Shaping a minibinder against an Rv0428c-like SH3 domain

The starting design is a 77-residue minibinder that lays a set of β-strands against its target, a histone acetyltransferase Rv0428c-like SH3 domain-containing protein. All structures here are computer models, and every effect on binding is predicted from them, not measured.

Target sequence: MRLPEPGRRVVVRYLLPTGQATDALGELLSADAETVVVDGKRGIERIAVADIIAAKEVPPPPAPRRRRSGSGAPPAAG

Starting design: GSLNAEAIIYEEDEDTIYMIAEVDGNEYEIVIFKSLAGLFFWHRNDDGIILYSIFDAKTRILTLWDEKGNEKDLRLQ

Here is the predicted structure of the unmutated complex.
């Protein structure tokens, strides 16, 4: 498992109690031998290292798109 | 049934595809590990809405489902 230093953006893929896999995507807040904590758009997730099947640093997502294209309408204040 | 879904790949490397999907007005950031193709993945967006996905690396088709079983296949470029 190769995680960067806290403050970097990561994806952590882990198993749920159901046996399904999911990802936590966001800022790495902390990582120790037992727990990885990620703060993403869905909130803070605390993930047991024993449940992690993959993790890596990820590139930033694109900037949010604003409604400025195509229609000629003025954009909403942002 | 079926989903209204679109996706944009914003980065891809030899092992990974990074994308944003919009599904029935809900946005999801999806990371696909190509070596884990065929695995069922569970995604949750900012509003807590759940989406499932499976990726087929040979066809580059991403299949999406919601919890009600509505589905859509997206061919990734």
């Amino acid at each position: 498992m190769r995680l960067p230093e806290p403050g970097r953006r990561v994806v952590v893929r882990y198993l749920l109690p159901t046996g399904q896999a999911t990802d936590a995507l966001g800022e790495l807040l902390s990582a120790d031998a037992e727990t990885v904590v990620v703060d993403g758009k869905r909130g803070i997730e605390r993930i047991a290292v024993a449940d992690i099947i993959a993790a890596k640093e990820v590139p930033p997502p694109p900037a949010p798109r604003r409604r400025r294209s195509g229609s000629g309408a003025p954009p909403a204040a942002g | 049934g079926s989903l209204n879904a679109e996706a944009i790949i914003y980065e891809e490397d030899e092992d990974t595809i990074y994308m944003i999907a919009e599904v029935d007005g809900n946005e999801y950031e999806i990371v696909i590990f190509k070596s884990l193709a065929g695995l069922f993945f569970w995604h949750r967006n900012d509003d807590g809405i759940i989406l499932y996905s499976i990726f087929d690396a040979k066809t580059r088709i991403l299949t999406l489902w919601d919890e009600k079983g509505n589905e859509k296949d997206l061919r990734l470029q």

The binder's first two strands meet the target's Lys56 and the proline-rich loop after it. Its third strand lies across target Arg9, Val11, Arg13 and Leu25. The fourth makes backbone hydrogen bonds with target Ala21 and Thr22, and farther along, binder Arg44 and Asp46 reach the target loop carrying Lys41 and Arg42.

1. W42E, in the binder's fourth strand, ranks about the same as the starting design and is not kept. Tryptophan rests against target Leu16 and Thr22. Glutamate gives up that packing but retains the backbone hydrogen bonds to Ala21 and Thr22, suggesting that the large ring is dispensable.

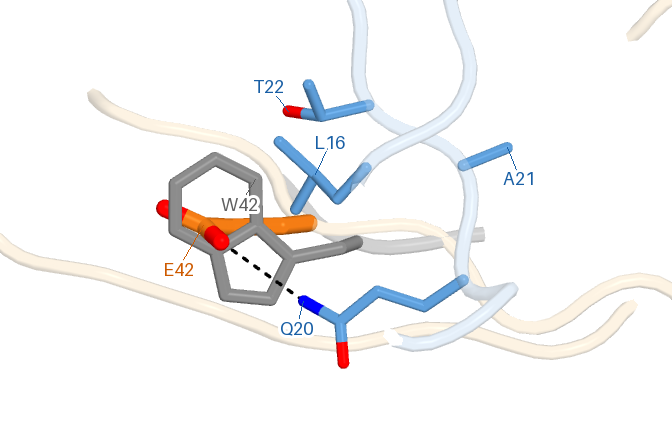
W42E beside target Leu16, Ala21 and Thr22, with the old side chain in gray, the new one in orange and target residues in blue. The close-ups each come from a single predicted structure, whose polar contacts are dashed; the text follows the consensus of the predictions, so the two can differ.

2. F33R, in the third strand, ranks far worse. Phenylalanine sits among target Val11, Arg13, Ala54 and Lys56, whereas the arginine design cannot be placed reliably. A ring can lie along the hydrocarbon stems of basic side chains, but arginine probably spoils that fit and brings like charges together.

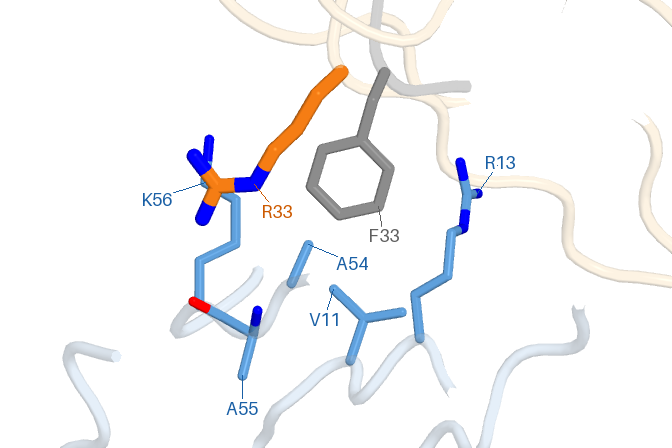
F33R overlaid on the earlier pose, among target Val11, Arg13, Ala54 and Lys56.

3. With E29Q, also in the third strand, predicted affinity is lower. Glutamate forms a salt bridge with target Arg9 and touches Leu25; with glutamine, the binding geometry is uncertain. The two side chains are nearly the same shape, so the missing negative charge is the likely cause.

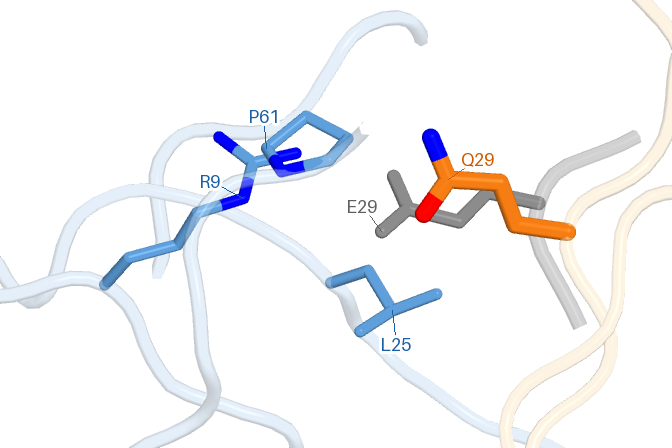
E29Q with target Arg9, Leu25 and Pro61.

4. E29H is predicted to destabilize the complex greatly. No dependable pose emerges, but histidine is mostly neutral and, like glutamine, would not be expected to replace the salt bridge to target Arg9. The binder keeps Glu29.

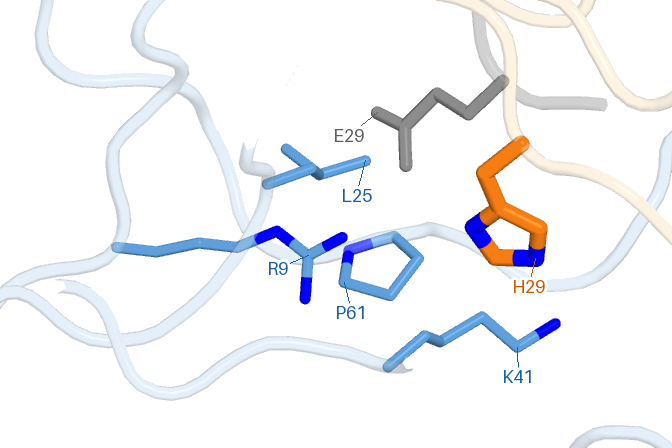
E29H near target Arg9, Leu25, Lys41 and Pro61.

5. I8N, in the first strand, leaves predicted affinity essentially unchanged. Isoleucine has no consistent contact with the target, and asparagine only grazes target Arg65. Binder Glu29 also picks up a contact with target Pro61, to no evident benefit, so Ile8 stays.

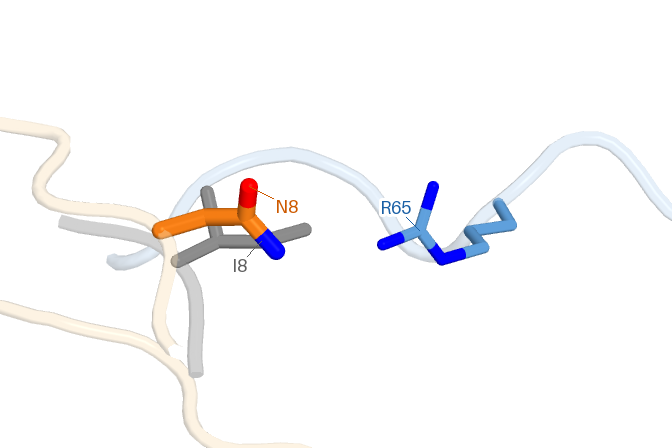
I8N and target Arg65.

6. D46W, in the loop after the fourth strand, makes no real difference to the ranking and is set aside. Both side chains lean on target Lys41. That a small acid and a large aromatic do equally well suggests a permissive spot.

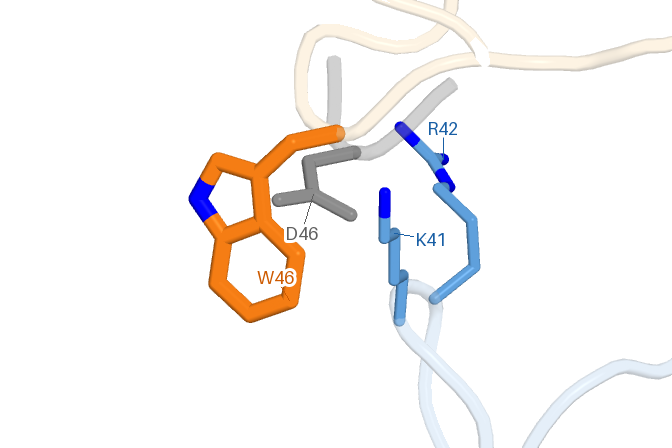
D46W beside target Lys41 and Arg42.

7. D13S, in the first strand, ranks level with the starting design. The salt bridge to target Lys56 becomes a hydrogen bond. Other contacts shift too: binder Thr16 gains packing against that lysine, for instance, while binder Tyr18 loses its hydrogen bond to it. A neutral polar partner seems adequate here, but Asp13 remains.

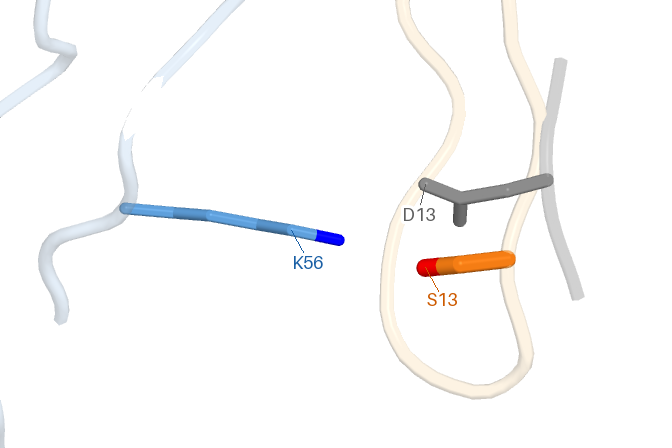
D13S with target Lys56.

8. Predicted affinity is far lower with T16K, in the second strand. Threonine hydrogen-bonds to target Lys56, and the lysine design has no trustworthy pose. Putting a long, positive side chain next to another lysine probably trades that bond for repulsion and crowding.

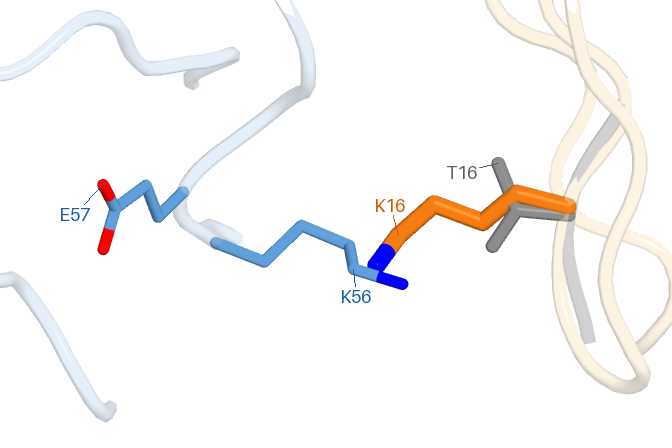
T16K overlaid on the earlier pose, near target Lys56 and Glu57.

9. V31D, in the third strand, is predicted to destabilize the complex severely. Valine nestles against target Val11 and makes a backbone hydrogen bond with Arg13. The aspartate design cannot be positioned with confidence, plausibly because a charged group is costly to strip of water and press against a nonpolar surface.

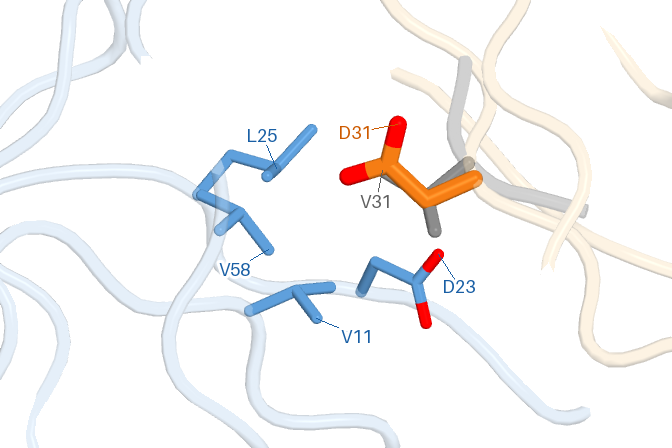
V31D overlaid on the earlier pose, with target Val11, Asp23, Leu25 and Val58.

10. W42K ranks better and becomes the best design so far. Like glutamate, lysine drops the packing against target Leu16 and Thr22 and preserves the backbone hydrogen bonds. Elsewhere, binder Phe40 gains a backbone hydrogen bond with target Ala21, and binder Glu29 touches target Pro61. Better strand pairing may contribute, though the contacts at position 42 do not explain why lysine outperforms glutamate.

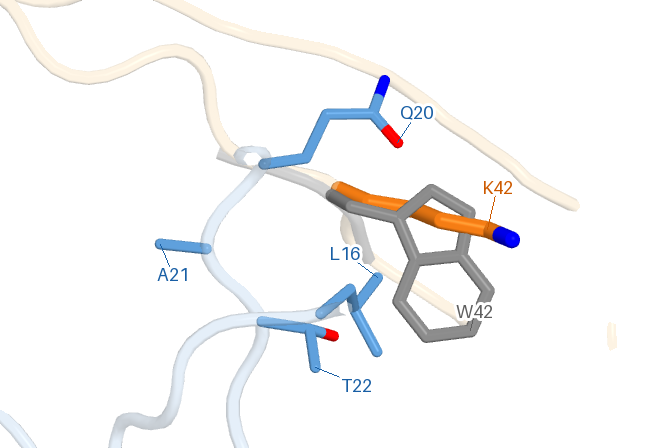
W42K beside target Leu16, Gln20, Ala21 and Thr22.

11. Adding E11K, in the first strand, gives a design that ranks worse, so Glu11 stays. Either residue lies against target Pro59, leaving the drop unexplained by contacts. One possibility is that a positive charge here is poorly suited to the target's many basic residues.

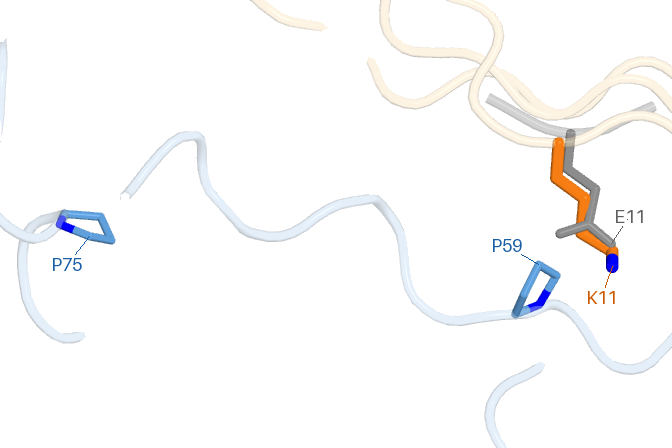
E11K with target Pro59 and Pro75.

12. V31E ranks far worse than the best design so far. Valine's fit against target Val11 again gives way to an uncertain pose. Glutamate reaches farther than aspartate, yet both fare badly, which supports the idea that this nonpolar contact cannot accommodate an acid.

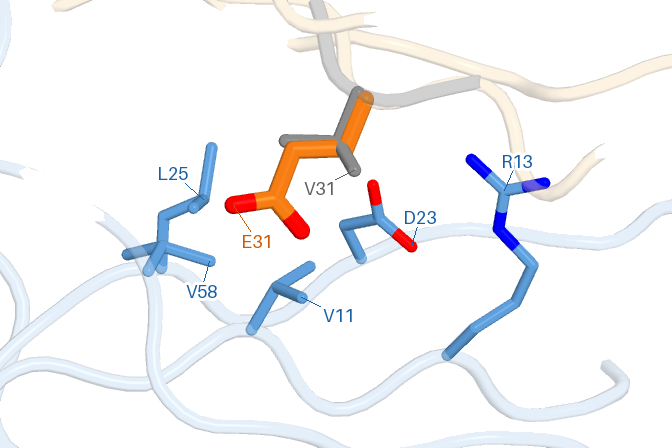
V31E overlaid on the earlier pose, with target Val11, Arg13, Asp23 and Leu25.

13. With F41V, in the fourth strand, predicted affinity is far higher, and the replacement is carried forward with W42K. Phenylalanine spreads across target Arg13, Ala21, Thr22 and Asp23. Valine touches only Arg13 and Ala21, while binder Leu39 now reaches Ala21 as well. Compact, β-branched valine favors strand geometry and may let the two chains settle together more comfortably.

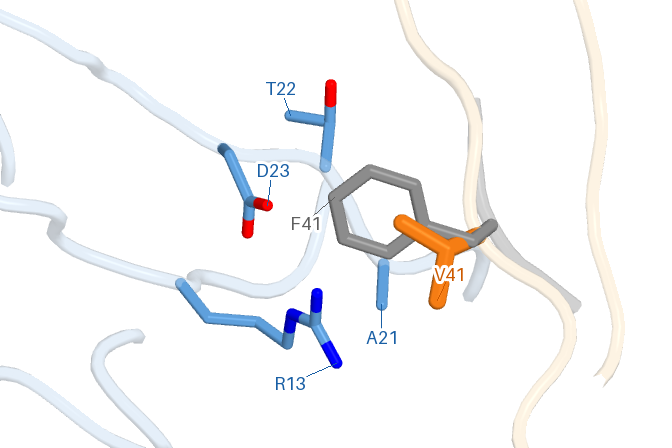
F41V among target Arg13, Ala21, Thr22 and Asp23.

14. F40P, in the loop leading into the fourth strand, is predicted to stabilize the complex further and joins the best design so far. Phenylalanine rests on target Gln20. Proline instead makes a backbone hydrogen bond with target Ala21, and binder Tyr52 takes up contact with Gln20. That bond also appears with phenylalanine in design 10, so proline's rigid ring may steady a shape the loop can already adopt.

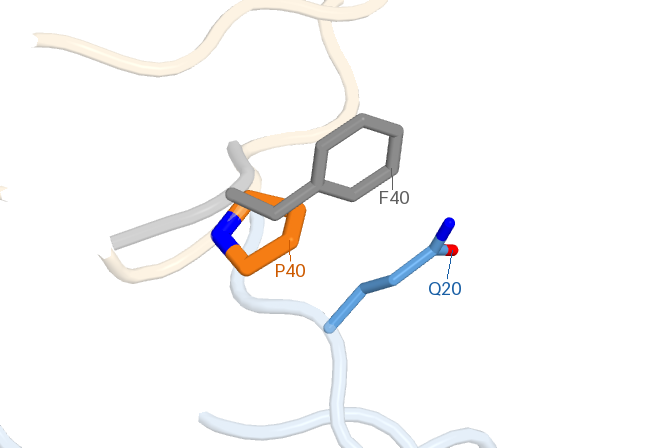
F40P next to target Gln20.

15. Y10V, in the first strand, has little effect on predicted affinity and is not adopted. Valine meets target Pro62 just as tyrosine does, although binder Tyr18 loses its contact with target Val58. The aromatic ring at position 10 appears optional.

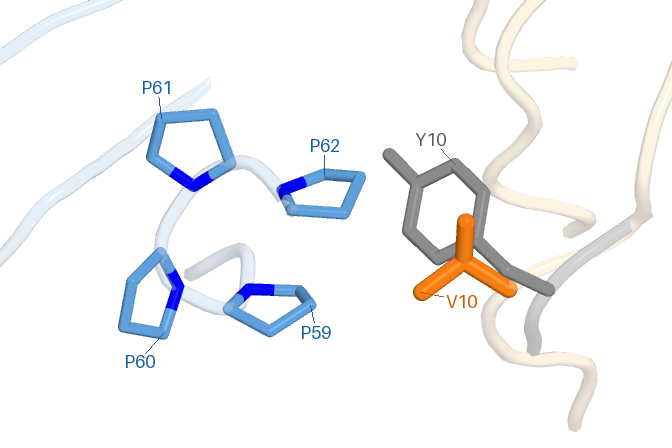
Y10V along target Pro59 through Pro62.

16. Y10E ranks on a par with the best design so far. Glutamate also lies against target Pro62, presumably through its hydrocarbon stem. Aromatic, branched and acidic residues all serve here, as might be expected at a partly exposed edge. Tyr10 is retained.

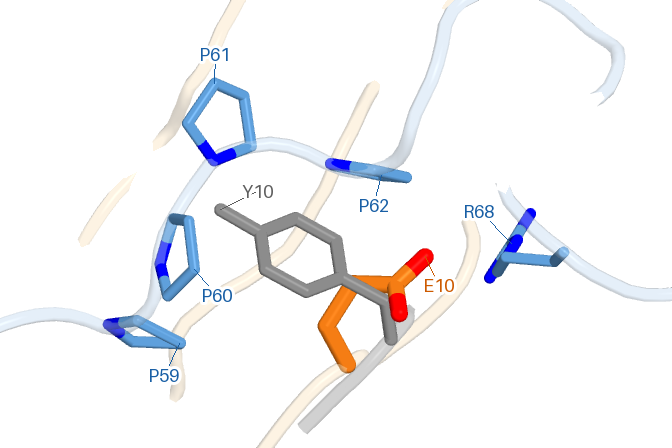
Y10E with target Pro59 through Pro62 and Arg68.

17. The ranking hardly moves with E11D, which is not kept. The shorter acid only brushes target Pro59, and binder Pro40, Val41 and Tyr52 lose contacts around target Gln20 and Ala21. Set beside E11K, this suggests that charge matters more than reach at position 11.

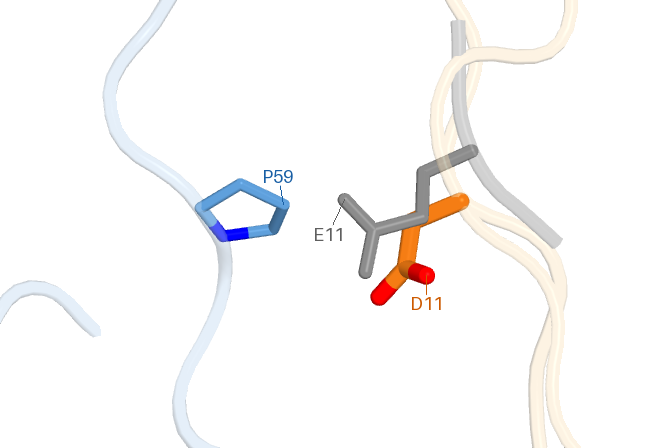
E11D and target Pro59.

18. K42Y lowers predicted affinity, so Lys42 stays. Tyrosine keeps the backbone hydrogen bonds and adds packing against target Gln20 and Thr22. However, binder Pro40 loses its bond to target Ala21, and binder Tyr52 leaves Gln20. The ring may win its contacts at the expense of a better arrangement around it.

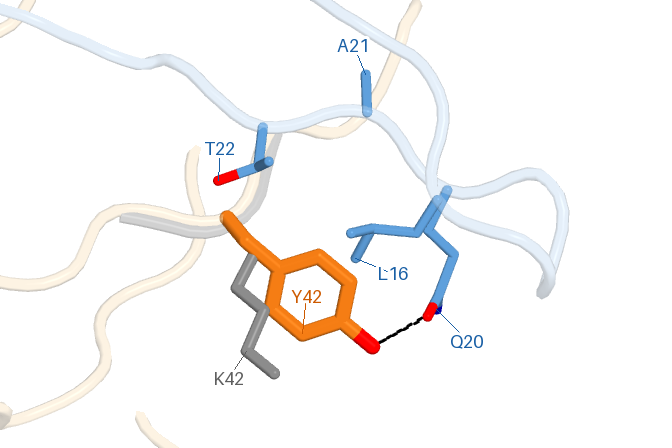
K42Y beside target Leu16, Gln20, Ala21 and Thr22.

19. D15E, in the loop between the first two strands, is predicted neither to stabilize nor to destabilize the complex appreciably, and is left out. Aspartate scarcely reaches target Lys56, while the longer glutamate forms a salt bridge with it. Binder Asp13 already pairs with that lysine, so another acid may have little to add.

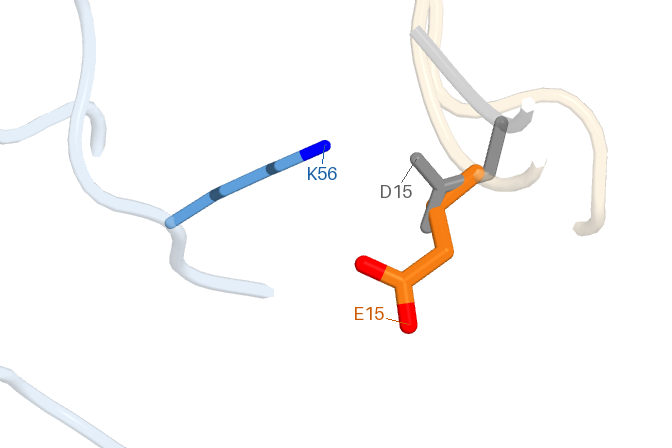
D15E with target Lys56.

The best design overall is design 14, which combines F40P, F41V and W42K. It ranks far better than the starting design, and its interface is modelled with confidence.

Final design: GSLNAEAIIYEEDEDTIYMIAEVDGNEYEIVIFKSLAGLPVKHRNDDGIILYSIFDAKTRILTLWDEKGNEKDLRLQ

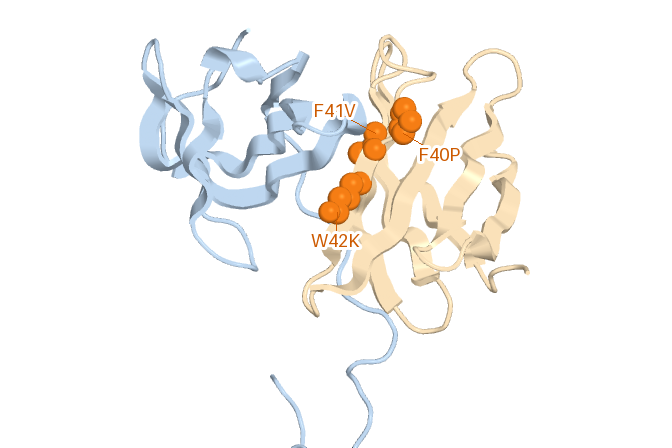
The whole final complex, with the target in pale blue, the binder in pale orange and the side chains that differ from the start as orange spheres.

The predictions favor a binder anchored by its third strand: nonpolar Val31 and aromatic Phe33 over target Val11 and its neighbors, with acidic Glu29 facing target Arg9. At target Lys56 they favor small polar partners, namely binder Thr16 and either aspartate or serine at position 13. An extra salt bridge there brings no clear gain.

Along target Gln20 to Thr22, the predictions appear to reward backbone fit over side-chain bulk. The preferred binder segment has a rigid proline at 40, a compact valine at 41 and lysine at 42, each ranking above the aromatic residues tried in its place. Binder positions 8, 10 and 46 tolerate the replacements tested.

The changes to avoid, by these predictions, are an acid at binder position 31, loss of the negative charge at 29, and a positive side chain at 11 or, above all, at 16 or 33.